Q: The target is a DUF4115 domain-containing protein from Verrucomicrobiota: MALNRKLSPILRGRPIVKYEARPGQLSITFADGSCLVVRLAGEAPPFSGTGTVEKVLEAGDRFSLVLESGSRLELTLAEPGASVSLRDGRGQVEYLG

The starting design is an antibody Fv: VH: QVQLVQSGAEVKKPGASVKVSCKASGYTFDIYMINWVRQAPRQGLEWMGMIILQFDLTRYAQKFKDRVTMTRDTSTSTVYMELSSLRSEDTAVYYCARWDIGGGGPRLAYWGQGTLVTVSS VL: DIVMTQTPLSLSVTPGQPASISCRSSESLRKGNSYDLLYWYLHKPGQPPQLLIYLVSNRFSGVPDRFSGSGSGTDFTLKISRVEAEDVGVYYCMQFKKLLSTFGGGTKVEIK

Folding the sequences together gives this model.
């Protein structure tokens, strides 16, 4: 898997404070109020880890959120390049991919 | 609406512990972060730590790290802050506050009424 | 811990005159975000702290428009265009970067 060079520096250092799974969608809220929304090809995986984002890895439809602890959240995107959004705490778009 | 109601004033001797409660109402308890802030007489506001309710995860200010414990009880919608090895310098009003991450942006807008803890010989 | 330095330590203001409070952080309050996690509070004796300004420049609900915030990175300012008697108290800046918050030392505002 390859480093997402655009999203990784944006998310690095943001602590996860909320995880919400819905059919075909995962929402992750960070301490600064920003929200990452991911469209999924299936159901969101269970997630028991918490922590601070270190980096994002991608390969095709695979998306991996890597935490500073080394834990990973592994996701399968509904559509590569068109499934990920990040909005800041005021709702402004910070990333689309 | 959102309310944070704290336990009543306490008087303690040096070396004892105190456990202050903060009961939340008017919203889903497990979605937010609760912070604890204190003010000693003639001192400024001092952030002590926080708990992320969904994950039962705590972060503490370095000054308090070895003496403070923050916990939750989801069945009663209550958060606790326990401070041990009390000294006279710990005499203060202790506040809980909710870190709201909803519309308009993140902010610490909802505060409990405060709990006076007096530590005296 | 990020150190927040406020100046001045106190202000004695004639009613109706402006006031300006400075807050400086020991490191940038922005990392990967489009805004700085910087807040202003008013604390009056016997009351909980009151949020005035969030995210540098946004007035909280019910806060009069004579209050304004500005700045970025490490240097931030709270301004009161016309100080009124109800504005007496101690003003604090606060940051919340990386789940570790700190307050400034406070600025006491009094009416003379």
């Amino acid at each position: 898997m390859a480093l997402n060079r655009k999203l990784s520096p944006i998310l690095r250092g943001r602590p996860i404070v909320k995880y919400e799974a819905r059919p075909g969608q995962l929402s992750i809220t960070f301490a600064d109020g920003s929200c990452l929304v991911v469209r999924l090809a299936g159901e969101a995986p269970p997630f028991s880890g918490t922590g601070t984002v270190e980096k994002v890895l991608e390969a095709g439809d695979r998306f991996s959120l890597v935490l500073e602890s080394g834990s990973r959240l592994e996701l399968t995107l509904a559509e590569p390049g068109a499934s990920v959004s990040l909005r800041d705490g005021r709702g402004q778009v910070e990333y689309l991919g | 609406q959102v309310q944070l109601v704290q336990s009543g004033a306490e008087v303690k001797k040096p070396g004892a512990s105190v456990k202050v409660s903060c009961k939340a109402s008017g919203y889903t308890f497990d979605i937010y972060m609760i912070n604890w802030v204190r003010q000693a007489p003639r001192q400024g506001l001092e952030w002590m730590g926080m708990i992320i309710l969904q994950f039962d995860l705590t972060r503490y200010a370095q000054k308090f790290k070895d003496r403070v414990t923050m916990t939750r009880d989801t069945s009663t919608s209550t958060v606790y802050m326990e401070l041990s090895s009390l000294r006279s310098e710990d005499t203060a009003v202790y506040y809980c506050a909710r870190w709201d991450i909803g519309g308009g942006g993140p902010r610490l807008a909802y505060w409990g009424q405060g709990t006076l803890v007096t530590v005296s010989s | 811990d990020i150190v927040m330095t406020q100046t001045p330590l106190s202000l004695s203001v004639t009613p109706g005159q402006p006031a300006s409070i400075s807050c400086r952080s020991s490191e940038s309050l922005r990392k990967g975000n489009s805004y700085d996690l910087l807040y202003w509070y008013l604390h009056k004796p016997g009351q909980p702290p009151q949020l005035l300004i969030y995210l540098v420049s946004n007035r909280f609900s019910g806060v009069p428009d004579r209050f304004s915030g500005s700045g970025s990175g490490t240097d931030f300012t709270l301004k009161i265009s016309r100080v009124e008697a109800e504005d007496v108290g101690v003003y604090y800046c606060m940051q919340f970067k990386k789940l570790l918050s700190t307050f400034g030392g406070g600025t006491k505002v009094e009416i003379k």

How does it sit on the target?

A: All structures and binding outcomes here are computed, not measured. H: and L: mark the binder's heavy and light chains, each numbered sequentially.

H:Met33, H:Ile52 and H:Phe55 gather around target Val17, on a strand, while H:Gln54 hydrogen-bonds to the backbone of target Tyr19. CDR-H3 and the light chain meet the target loops around Asp32 and Gly89, with L:Tyr35 hydrogen-bonding to the backbone of both residues.

Q: What comes of H:Leu57→Asn with L:Lys31→Ala?

A: Computed binding goes up, and both edits carry forward. H:Asn57 rests against target Thr50, as the leucine does. In CDR-L1, the lysine only grazes target Arg12 and Gly13, whereas alanine sits against target Asp32. Removing a positive charge near target arginines may help, though this pair does not separate the edits.

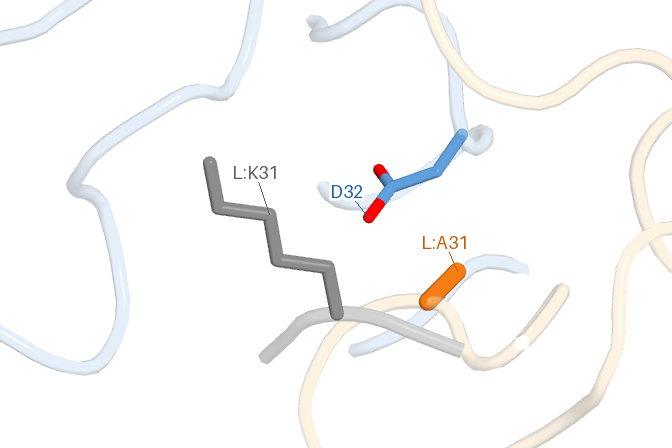
L:Lys31→Ala beside target Asp32, with the old binder overlaid on the new pose: old side chain gray, new orange, target blue. Each close-up shows one of several predicted models, with close polar atoms joined by dashes; a bond that most other predictions lack is treated as absent in the text.

Q: Building on that, what about L:Ala31→His?

A: It is expected to be a weaker binder, so alanine stays. Histidine reaches target Arg14 and adds a hydrogen bond to target Asp32, but L:Ser34 and L:Tyr35 lose contact with target Asp88, and H:Pro106 with target Gly33. The larger side chain may unsettle its neighbours.

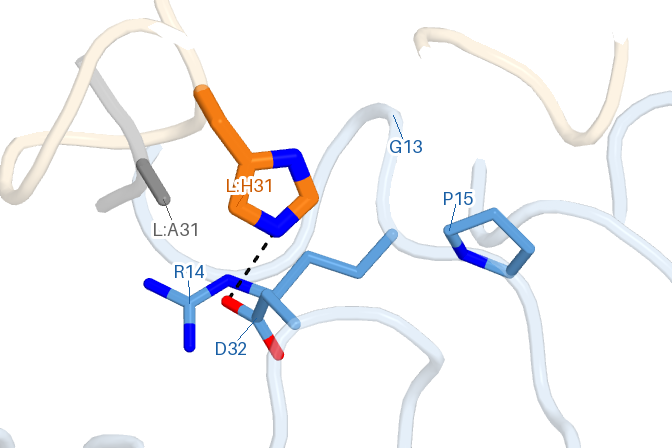
L:Ala31→His among target Gly13, Arg14, Pro15 and Asp32.

Q: And H:Phe55→Asn with H:Ile101→Gly?

A: This design is far less likely to bind, by the model. In the best design so far, H:Phe55 lies across target Ile16 through Tyr19, plus Phe47, Gly49 and Thr50, and H:Ile101 touches target Gly33. Both edits remove hydrophobic surface, a plausible cost, but the variant cannot be placed reliably.

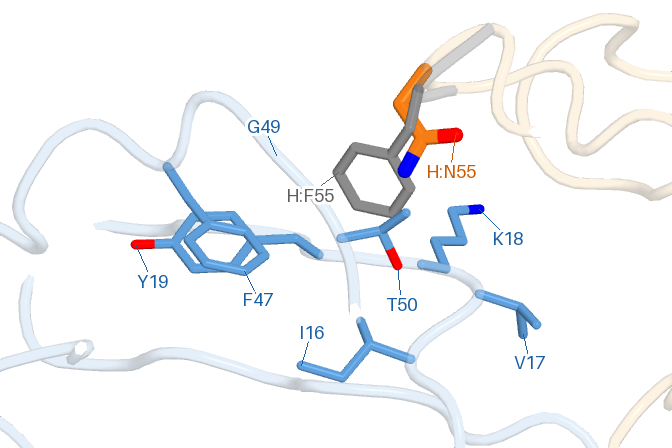
H:Phe55→Asn, overlaid on the earlier pose, near target Val17, Tyr19 and Phe47.

Q: What does H:Phe55→Val do alone?

A: Computed binding goes down sharply, and no dependable pose emerges. Valine is hydrophobic but short and branched, so it probably cannot span the target's strand and neighbouring loop as the ring does.

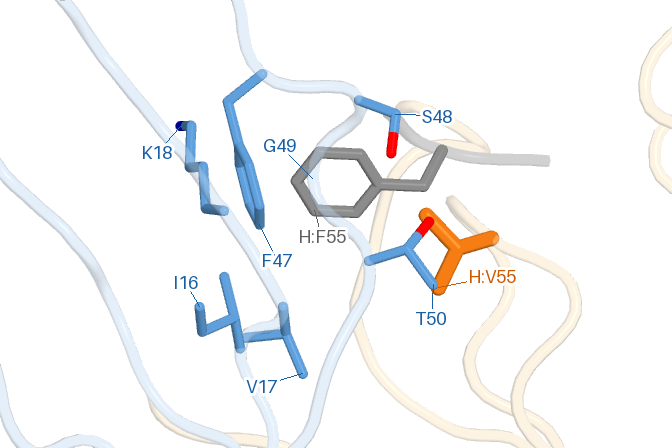
H:Phe55→Val with target Ile16, Val17, Phe47 and Thr50.

Q: How does H:Ile52→Phe fare with L:Ala31→Lys?

A: The pair is predicted to be very damaging. H:Phe52 keeps isoleucine's contact with target Val17 and adds target Thr50. L:Lys31 touches target Asp32 as alanine does, but brings its positive charge near target Arg14, where repulsion is likely.

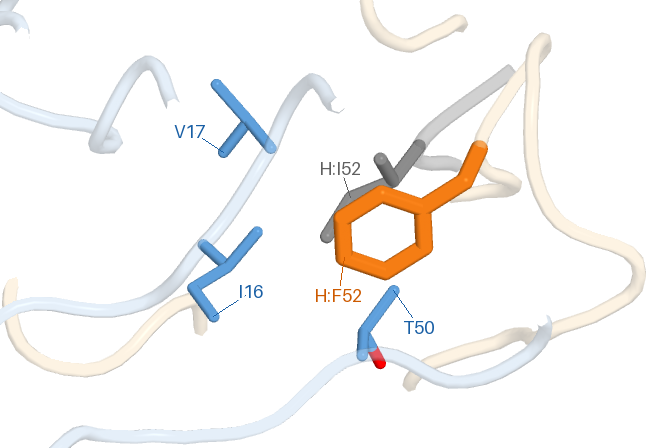
H:Ile52→Phe beside target Ile16, Val17 and Thr50.

Q: And H:Ile52→Phe by itself?

A: It is predicted to bind more weakly than the best design so far. The added contact with target Thr50 does not explain this; perhaps the ring fits less well beside target Val17. The drop is smaller than with L:Lys31 included, suggesting that the lysine carries its own cost.

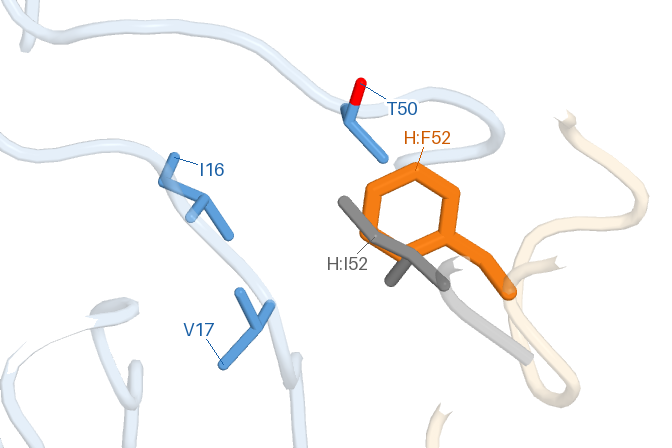
The single edit H:Ile52→Phe, with target Ile16, Val17 and Thr50.

Q: What about L:Asn33→Asp with L:Leu37→Trp?

A: A much weaker binder is expected. L:Asn33 brushes target Ile10, Arg14 and Glu94, and L:Leu37 lies against target Asp32. Aspartate might repel that glutamate, or tryptophan might crowd the loop, but the variant's placement is too uncertain to tell.

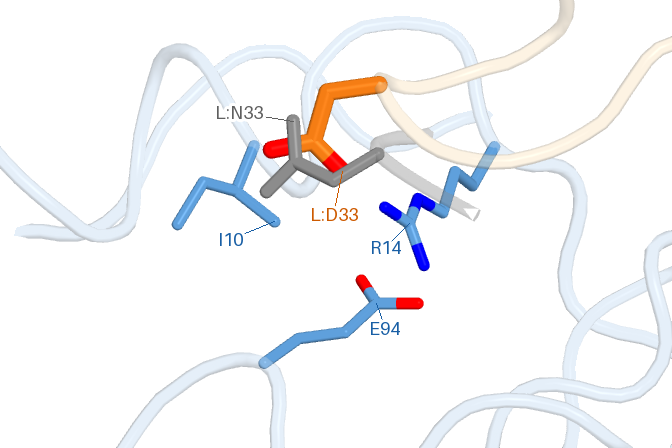
L:Asn33→Asp, overlaid on the earlier pose, near target Ile10, Arg14 and Glu94.

Q: What happens with L:Tyr35→Gln?

A: Computed binding goes down. Tyrosine bonds to the backbone of target Asp32 and Gly89 and lies along target Asp88 through Arg90; glutamine holds no lasting contact. L:Ala31, L:Ser34 and H:Pro106 lose contacts too, so the tyrosine seems to brace this region.

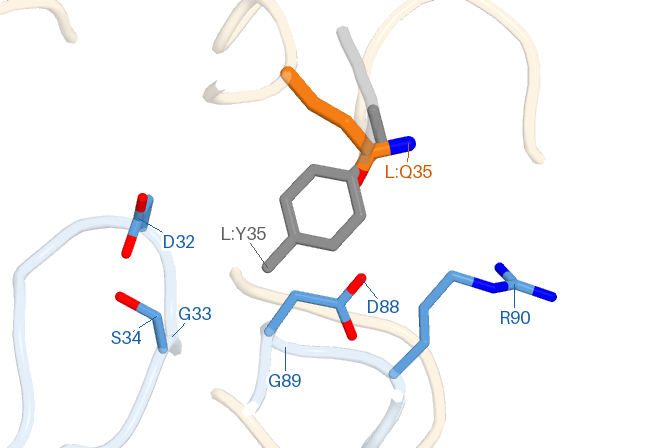
L:Tyr35→Gln with target Asp32, Asp88, Gly89 and Arg90.

Q: And H:Phe55→Ile with H:Ile101→Tyr?

A: This design is predicted to bind far more weakly, and has no trustworthy pose. Like valine, isoleucine probably cannot replace the ring's broad packing. Any effect of putting tyrosine near target Gly33 remains unresolved.

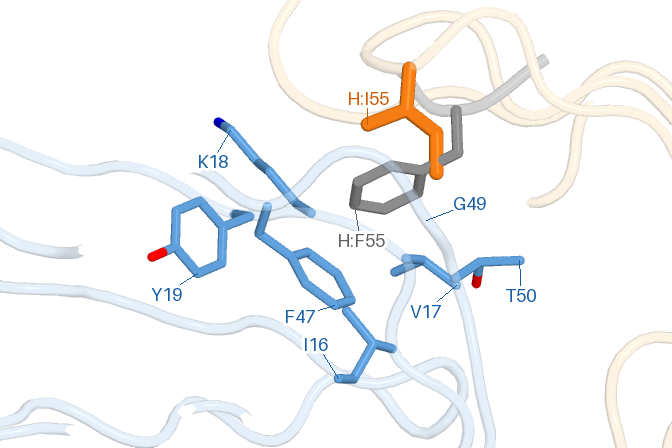
H:Phe55→Ile near target Val17, Tyr19, Phe47 and Thr50.

Q: How about L:Gly32→Asp with L:Tyr35→Trp?

A: By the model, it is less likely to bind. Tryptophan retains the packing along target Asp88 through Arg90 but loses tyrosine's hydrogen bonds, and the same neighbouring contacts vanish as with glutamine. L:Asp32 merely trades a glancing contact with target Arg14 for one with Arg12. The missing hydroxyl is a plausible cause, though replacing glycine could also alter the loop.

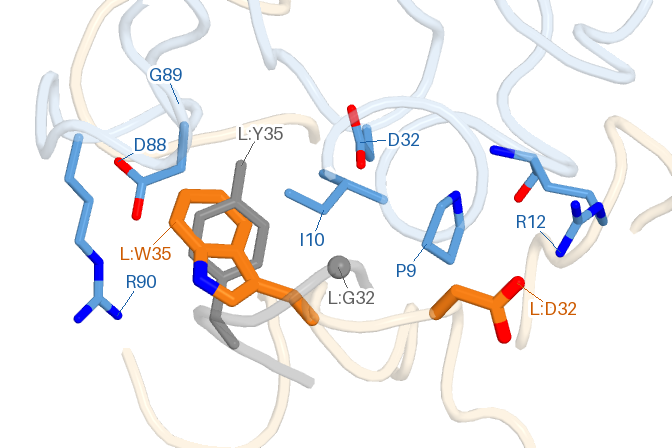
L:Tyr35→Trp and L:Gly32→Asp with target Arg12, Asp32 and Asp88 through Arg90.

Q: What follows from H:Gln54→Tyr with L:Ala31→Tyr?

A: Together they are predicted to be damaging. H:Tyr54 reproduces glutamine's contacts with target Lys18 and Tyr19, L:Tyr31 adds target Arg14, and CDR-H1 gains some packing. However, L:Ser34 loses its hydrogen bond to target Asp88, L:Tyr35 its bond to target Asp32, and H:Pro106 its contact with target Gly33. The resemblance to L:His31 suggests that bulk there is disruptive.

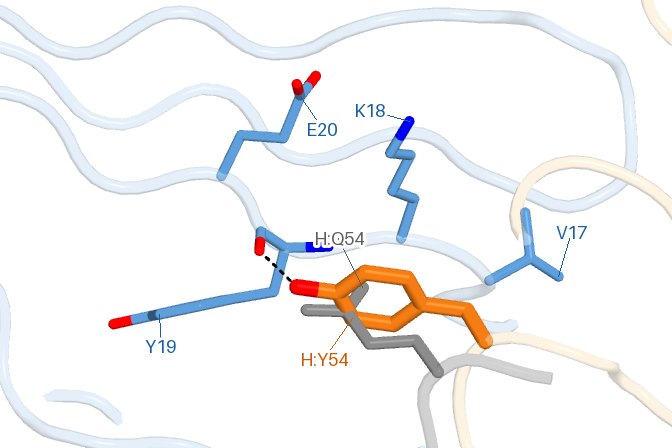
H:Gln54→Tyr along target Val17 through Glu20.

Q: And L:Phe96→Gln with L:Leu99→Tyr, in CDR-L3?

A: This is expected to be a weaker binder. L:Tyr99 keeps leucine's contact with target Pro15 and bonds to the backbone of target Ile16, but gives up target Ala31. Neither L:Phe96 nor its replacement steadily touches the target. Lost packing or poorer internal support of the loop could be responsible.

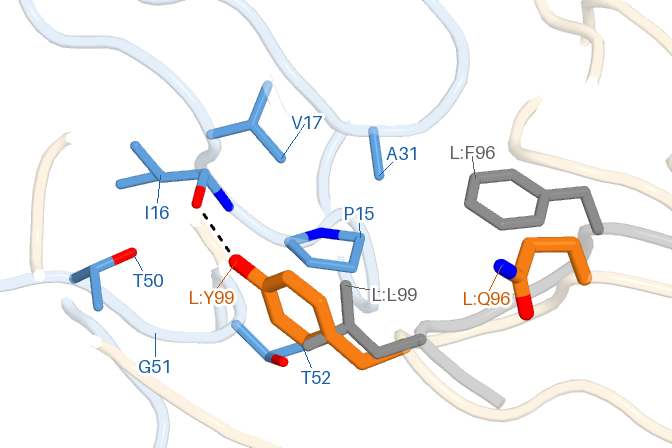
L:Leu99→Tyr and L:Phe96→Gln with target Pro15, Ile16 and Ala31.

Q: How does H:Tyr32→Trp with H:Phe55→His compare?

A: Computed binding goes down steeply. In the best design so far, H:Tyr32 in CDR-H1 leans on target Lys18, at the edge of the patch that H:Phe55 covers. The variant has no reliable pose, so its contacts are unknown. Histidine's smaller, more polar ring may suit that patch poorly, in line with the other replacements of H:Phe55, though the tryptophan could contribute.

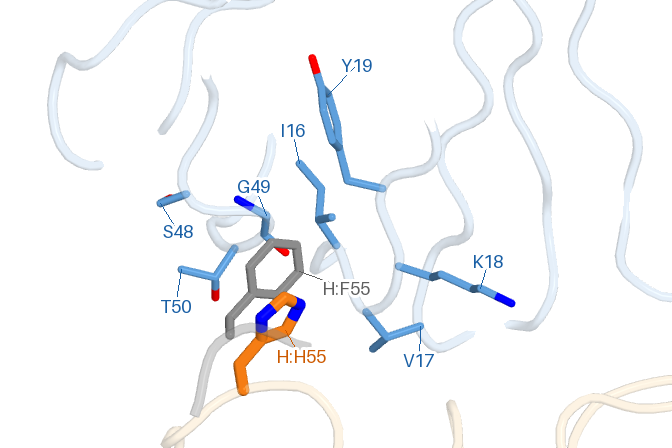
H:Phe55→His with target Ile16 through Tyr19 and Ser48 through Thr50.

Q: What about L:Asn33→Arg with L:Asn58→Asp?

A: It is predicted to bind more tightly and becomes the best design so far. Where asparagine only skims the surface, L:Arg33 makes a backbone hydrogen bond to target Glu94. In CDR-L2, L:Asp58 turns a position without steady contact into a salt bridge with target Arg90. Both charges seem to suit these partners, but neither edit can take sole credit.

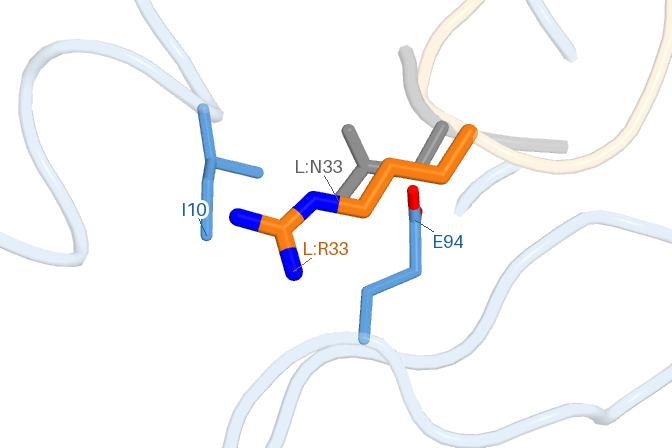
L:Asn33→Arg beside target Ile10 and Glu94.

Q: With those in place, what does H:Ile31→Gln do?

A: The edit is predicted to be advantageous and is kept. Isoleucine at this CDR-H1 position has no lasting contact with the target, and glutamine only brushes target Lys18, while H:Phe55 gains packing against target Ser48. These small changes do not clearly explain the gain; a polar side chain may simply suit the rim of the interface better.

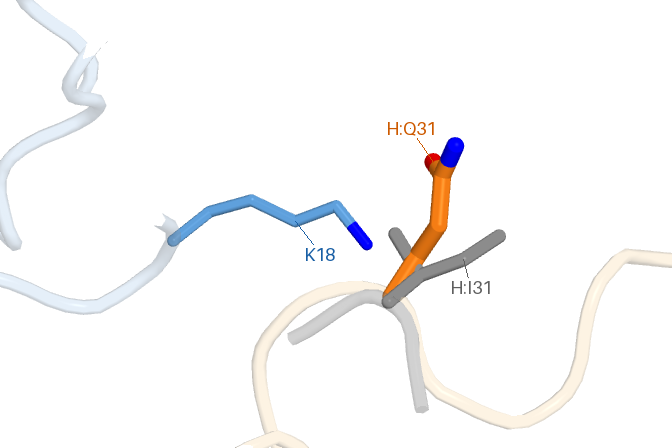
H:Ile31→Gln near target Lys18.

Q: Which design ranks highest overall?

A: The one combining H:Ile31→Gln, H:Leu57→Asn, L:Lys31→Ala, L:Asn33→Arg and L:Asn58→Asp. It is expected to be a far stronger binder than the starting design, and its interface is modelled with confidence. Its sequence is: VH: QVQLVQSGAEVKKPGASVKVSCKASGYTFDQYMINWVRQAPRQGLEWMGMIILQFDNTRYAQKFKDRVTMTRDTSTSTVYMELSSLRSEDTAVYYCARWDIGGGGPRLAYWGQGTLVTVSS VL: DIVMTQTPLSLSVTPGQPASISCRSSESLRAGRSYDLLYWYLHKPGQPPQLLIYLVSDRFSGVPDRFSGSGSGTDFTLKISRVEAEDVGVYYCMQFKKLLSTFGGGTKVEIK

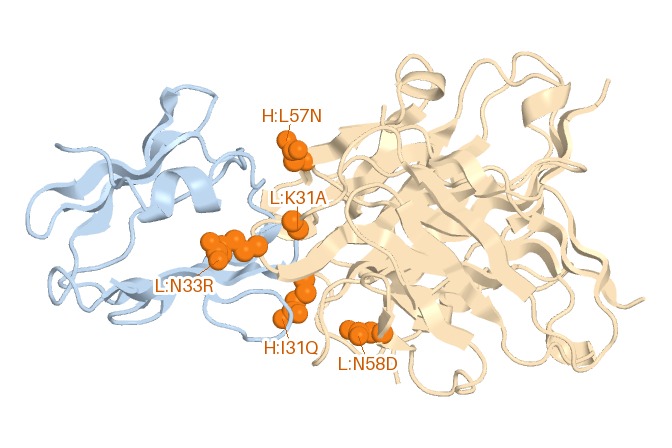
The whole final complex, with the target pale blue, the binder pale orange and side chains that differ from the start as orange spheres.

Q: So what does this target want from a binder?

A: The predictions favor hydrophobic cover around target Val17, led by H:Phe55 and supported by H:Met33, H:Ile52 and L:Leu99. At the target loops around Asp32 and Gly89, they favor L:Tyr35, which both packs and hydrogen-bonds, with the small L:Ala31 nearby. Around the rim they favor polar side chains and complementary charges: H:Gln31 near target Lys18 and, assessed only as a pair, L:Arg33 by target Glu94 and L:Asp58 against target Arg90.

They disfavor smaller or more polar replacements for H:Phe55, phenylalanine in place of H:Ile52, loss of L:Tyr35's hydrogen bonds, and bulk or positive charge in place of L:Ala31. An added contact is not favored for its own sake, especially when neighbouring residues lose theirs.